Side-chain swaps in an antibody Fv against a Sphaerobacter XRE-family transcriptional regulator

The target regulator's sequence: MGERGESYREAVGATIRGLRLTRGWSLRDLSQASGISVPYLSEIERGRKDPSGAVLAQLAEALDLSLGALLCEIGRAIDASYTPDGAMSARQELRAALEGLPEEDVAEVARFARYLRWRREQDSG

The starting Fv, heavy and light variable domains: VH: QVQLVQSGAEVKKPGASVKVSCKASGYTFTDYGIGWFRQAPGQGLEWIGDIGRDGAIINYNEIFKGKATMTADTSTNTAYMELSSLRSEDTAVYYCSRYNDDDLFDYWGQGTLVTVSS VL: DIQMTQRPDSLSASVGDRVTMSCKSSQSSLSDPALKNYLTWYQQKPGQPPKLLIYWDSKRFSGVPDRFSGSGSGTDFTFTISSLQPEDIATYYCQNSYLVTLTFGQGTKVEIK

The site on the target is mostly helical and rich in arginine. One part runs from Arg17 through a short loop to Arg28, Asp29 and Gln32; the other runs from Ser37 and Pro39 to Arg46, Arg48 and Lys49. Numbering is sequential along each chain, and antibody residues are marked heavy or light.

All structures and outcomes here are computed, and none has been checked by experiment. Each mutant is compared with the working design, the best one so far.

Q: What does heavy R53K + light S29K do to the starting design?

A: It gives a predicted loss. Heavy Arg53, in CDR-H2, hydrogen-bonds to the backbone of target Leu21 and lies against Gly24, while light Ser29, in CDR-L1, only grazes target Ser37. The mutant cannot be placed reliably on the target. Lysine may be a poor substitute for arginine's flat hydrogen-bonding group, or the extra positive charge may be unwelcome; the pair cannot tell us which.

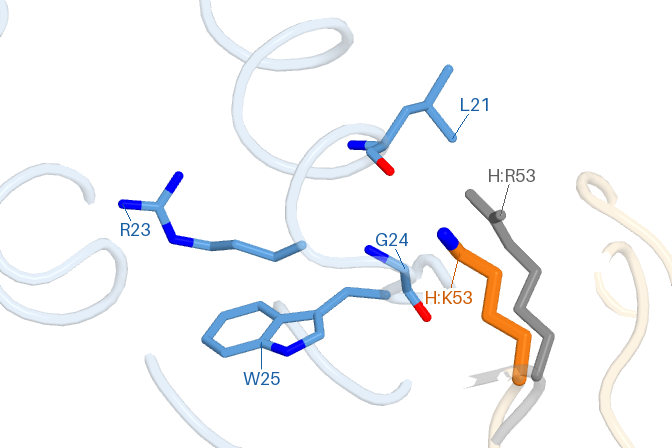
Heavy R53K overlaid on the earlier pose, with the old side chain gray, the new one orange, and target Leu21, Arg23, Gly24 and Trp25 blue. Throughout, dashed lines are the polar contacts of just the one model drawn; the text follows the consensus of the predictions, so the two can differ.

Q: How does heavy D103K + light L30I fare?

A: The predicted loss is large. Heavy Asp103, in CDR-H3, forms a salt bridge with target Arg28 and hydrogen-bonds to Ser26 and the backbone of Leu27 and Arg28. Light Leu30 rests on target Pro39. No dependable pose emerges. Lysine facing an arginine is the likelier culprit, though neither swap is tested alone.

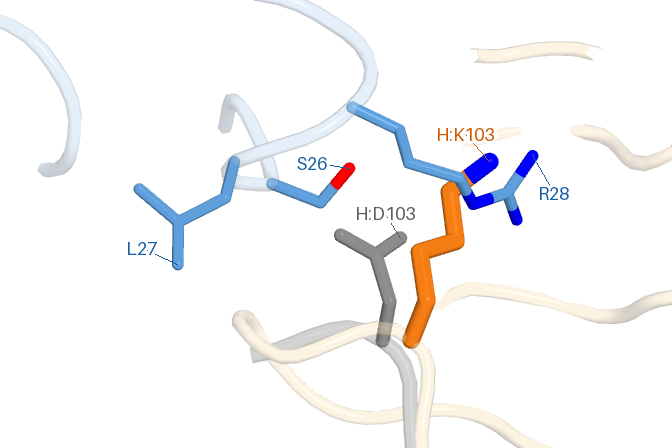
Heavy D103K overlaid on the earlier pose, beside target Ser26, Leu27 and Arg28.

Q: What comes of light S31D, in CDR-L1?

A: A large predicted gain, and this mutant becomes the working design. Neither serine nor aspartate touches the target consistently, so direct contacts do not explain it. The acid might influence the loop's shape or suit the basic site from a distance.

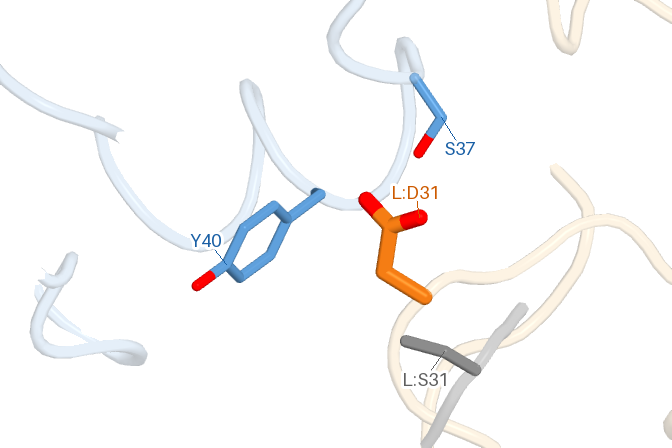
Light S31D with target Ser37 and Tyr40.

Q: With light Asp31 in place, what does heavy D50R do?

A: It brings a large predicted loss. Heavy Asp50, in CDR-H2, has a salt bridge to target Arg28, and the mutant has no trustworthy pose. A bulky positive side chain now replaces that arginine's acidic partner, so repulsion and crowding are reasonable inferences.

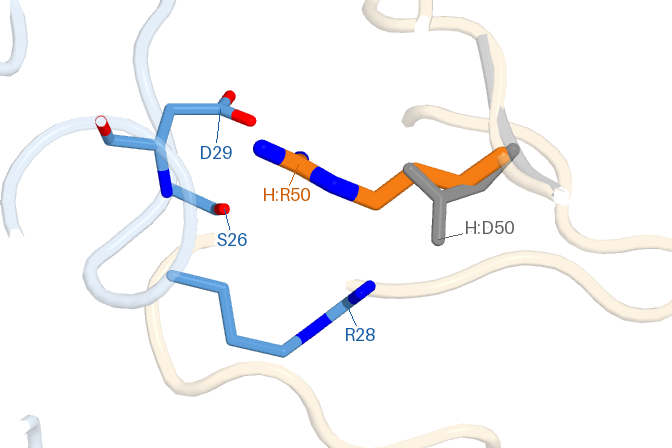
Heavy D50R overlaid on the earlier pose, near target Ser26, Arg28 and Asp29.

Q: What about light V100T, in CDR-L3?

A: This is a large predicted loss. Like valine, threonine lies against target Arg28 and Gln32 and hydrogen-bonds to Arg28 through its backbone, so the contacts offer no explanation. Perhaps a methyl suits this spot better than a hydroxyl, which costs more to strip of water.

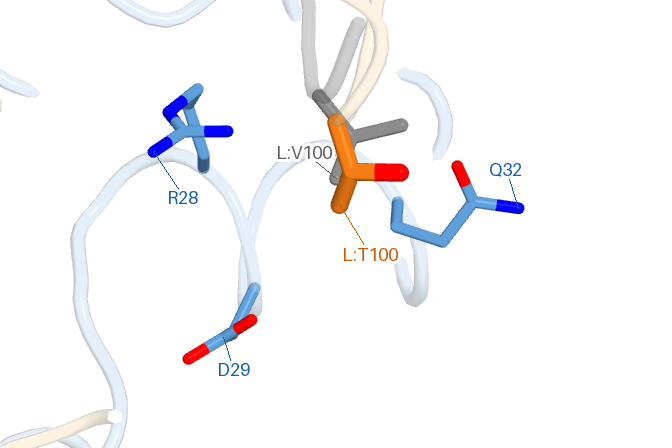
Light V100T with target Arg28, Asp29 and Gln32.

Q: Where does heavy D102G + light Y38L lead?

A: To a large predicted loss. In the working design, heavy Asp102 of CDR-H3 only brushes target Leu27, and light Tyr38 of CDR-L1 sits against target Pro39. The mutant's placement is uncertain. It gives up both an acid and an aromatic ring that suits proline, and either could matter.

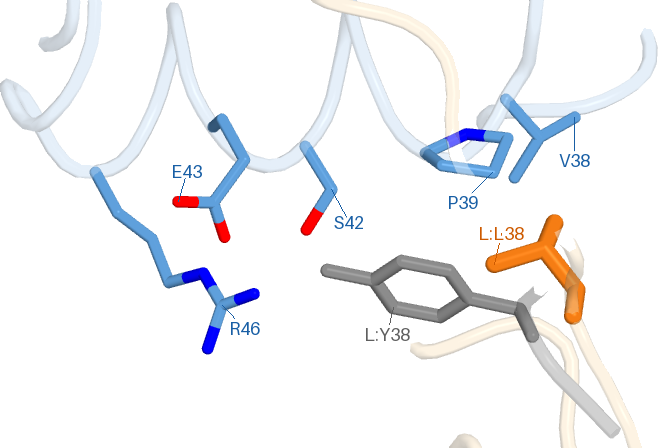
Light Y38L overlaid on the earlier pose, among target Val38, Pro39, Ser42, Glu43 and Arg46.

Q: What is the effect of heavy Y99H, in CDR-H3?

A: The model predicts a large loss and finds no reliable pose. Heavy Tyr99 has only glancing contact with target Ser26 and Arg28, too little to account for this. Its larger ring may help support the loop.

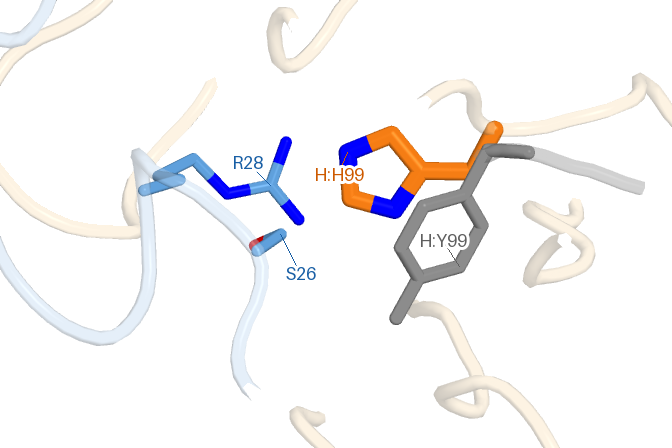
Heavy Y99H overlaid on the earlier pose, next to target Ser26 and Arg28.

Q: And heavy D102V?

A: Here the predicted loss is large, with no convincing pose. This swap stands alone, so heavy position 102 matters despite its faint contact with target Leu27. In the starting model the aspartate forms a salt bridge with target Arg17, so its charge, its short shape or both may be what valine lacks.

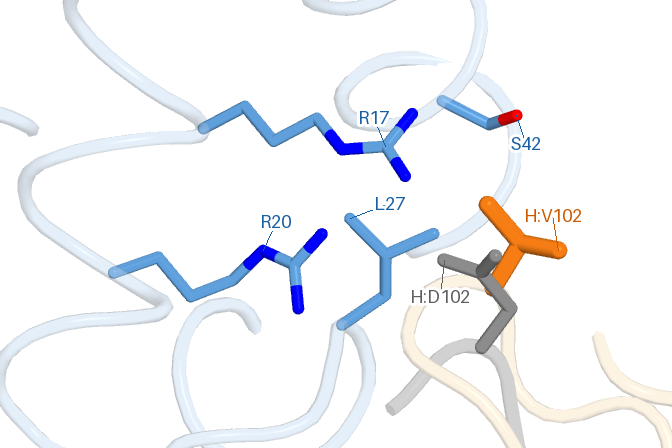
Heavy D102V overlaid on the earlier pose, with target Arg17, Arg20, Leu27 and Ser42.

Q: What happens with heavy D101G, next door in CDR-H3?

A: A large predicted loss follows, and the mutant cannot be positioned with confidence. Heavy Asp101 only skims target Arg20 and Leu27 in the working design, though in the starting model its backbone hydrogen-bonds to both. Glycine keeps those backbone groups but may loosen the loop that presents them, and it removes a negative charge.

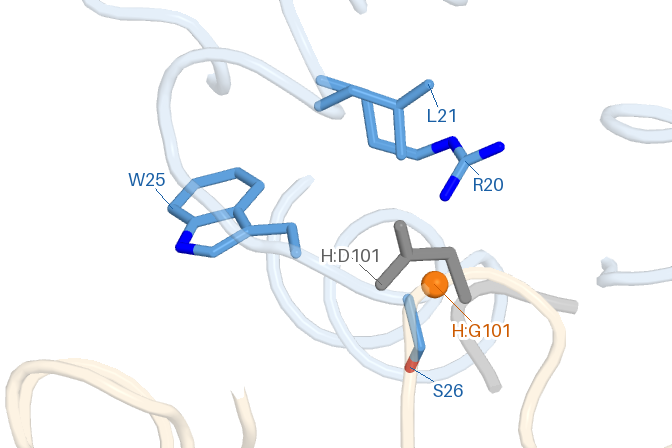
Heavy D101G overlaid on the earlier pose, near target Arg20, Leu21, Trp25 and Ser26.

Q: How does light S97L, in CDR-L3, compare?

A: It shows a large predicted loss. Serine grazes target Arg28; leucine grazes Arg28 and Val38 without packing firmly. Meanwhile heavy Arg53 loses its hydrogen bond to the backbone of target Leu21, which suggests that the extra bulk shifts how the Fv sits.

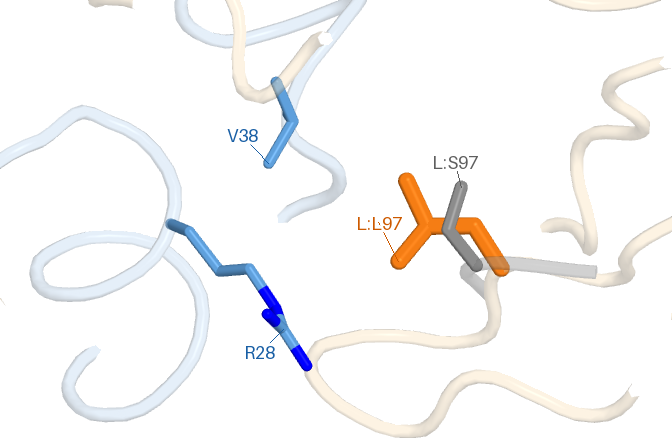
Light S97L with target Arg28 and Val38, the earlier binder overlaid on the new pose.

Q: What does light V100S + L102E do in the same loop?

A: The outcome is a predicted loss. Light Ser100 keeps valine's contacts and adds hydrogen bonds to target Gln32 and the backbone of Arg28. Light Glu102 lies against Arg28, as leucine did, and adds a salt bridge to it.

The heavy chain picks up some packing on target Arg28 and Val38, but loses hydrogen bonds from Arg53 to the target's Leu21 backbone, Asn59 to its Asp29, and Asp103 to its Arg28 backbone. New polar contacts in one place may thus come at the expense of others, though neither swap can be singled out.

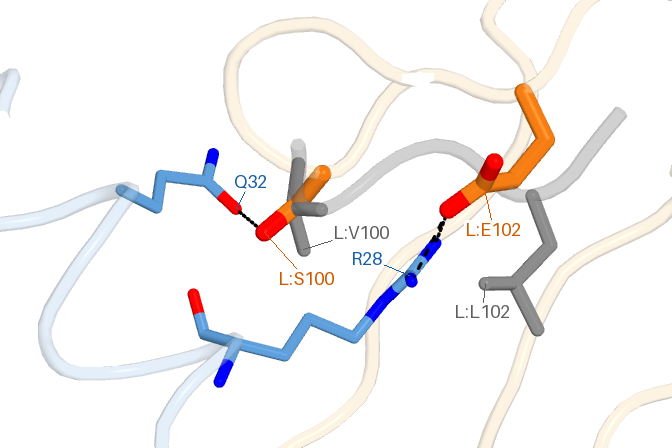
Light V100S + L102E with target Arg28 and Gln32.

Q: What about light L35V + Y98D, in CDR-L1 and CDR-L3?

A: The pair registers a predicted loss. Neither original residue holds a consistent contact in the working design. Light Val35 just reaches target Gly35 and Ser37, and light Asp98 gains no lasting partner. The bond from heavy Arg53 to the target's Leu21 backbone disappears, hinting at a shifted fit, but the local contacts explain little.

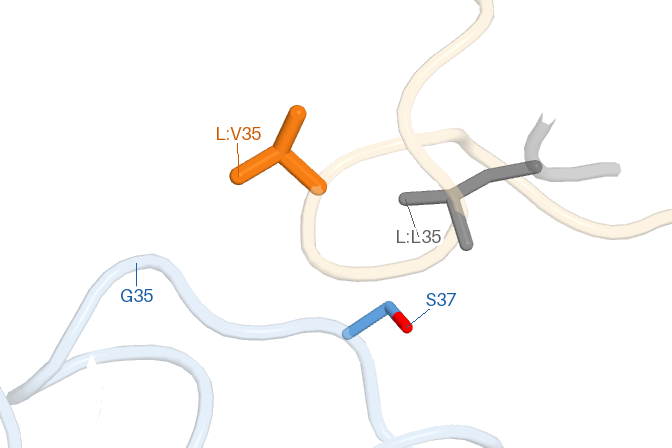
Light L35V with target Gly35 and Ser37, the earlier binder overlaid on the new pose.

Q: How does heavy D102E + light S29L turn out?

A: As a large predicted loss, without a reliable pose. Heavy Asp102 brushes target Leu27, and light Ser29 has no regular partner in the working design. Glutamate keeps the charge but reaches farther, so geometry may count at heavy 102. The leucine in CDR-L1 could equally be responsible.

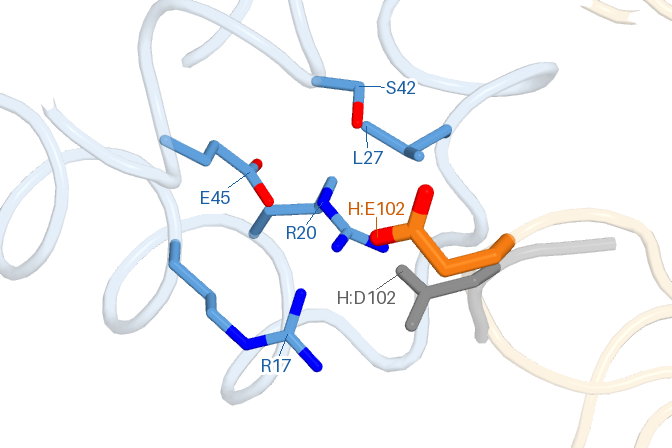
Heavy D102E overlaid on the earlier pose, among target Arg17, Arg20, Leu27, Ser42 and Glu45.

Q: What results from light L35E + L99S, in CDR-L1 and CDR-L3?

A: A predicted gain, and both swaps enter the working design. Where light Leu35 had no stable contact, glutamate forms a salt bridge with target Lys49. Light Ser99 grazes target Arg28 and Ser31, as leucine did, and now Val38 too.

Nearby, light Asp32 gains a hydrogen bond to target Ser37 and light Ala34 settles against Pro39, although light Lys36 comes close to the like-charged Arg48. The salt bridge plausibly helps seat CDR-L1, but the credit belongs to the pair.

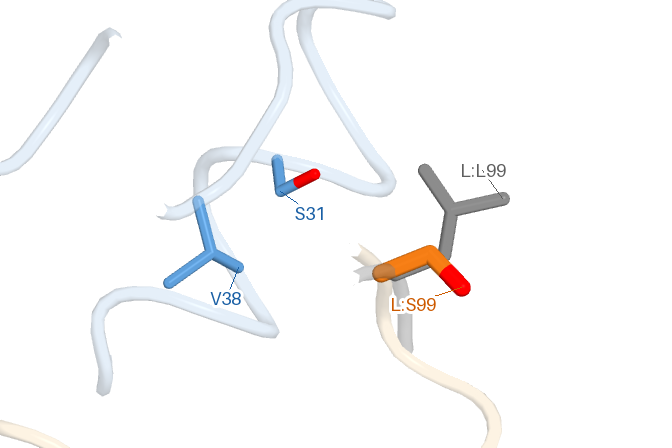
Light L99S with target Ser31 and Val38.

The best design overall carries light S31D + L35E + L99S. It shows a large predicted gain over the start, and its modelled interface is moderately confident.

Its sequence: VH: QVQLVQSGAEVKKPGASVKVSCKASGYTFTDYGIGWFRQAPGQGLEWIGDIGRDGAIINYNEIFKGKATMTADTSTNTAYMELSSLRSEDTAVYYCSRYNDDDLFDYWGQGTLVTVSS VL: DIQMTQRPDSLSASVGDRVTMSCKSSQSSLDDPAEKNYLTWYQQKPGQPPKLLIYWDSKRFSGVPDRFSGSGSGTDFTFTISSLQPEDIATYYCQNSYSVTLTFGQGTKVEIK

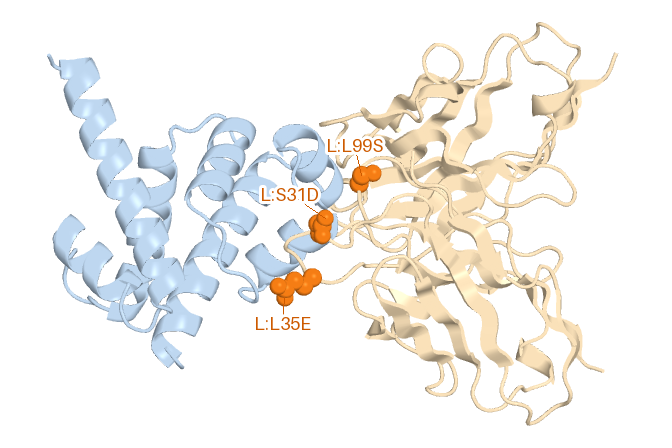
The whole final complex, with the target pale blue, the binder pale orange and the side chains that differ from the start as orange spheres.

What, then, does this target want? The predictions favor well-placed acids facing its arginines. Heavy Asp50 and Asp103 pair with target Arg28, heavy Asp102 pairs with Arg17 and Arg20, and heavy Asp101 supplies backbone hydrogen bonds. Heavy Arg53 holds the target's Leu21 backbone, and heavy 99 does better as tyrosine than histidine.

On the light chain, the predictions favor aspartate at 31, glutamate at 35 together with serine at 99, a small side chain at 97, and nonpolar valine at 100. In the final model, light Tyr38 and Tyr98 lie against target Pro39, light Asp57 pairs with Arg46 and Arg48, and light Lys36 pairs with Glu43, though none of these is tested alone.

The predictions argue against positive charges opposite target Arg28, replacing the CDR-H3 aspartates, adding bulk at light 97, and putting a hydroxyl at light 100. They also caution against assuming that a lightly touching residue is free to change, or that one more salt bridge improves the whole interface.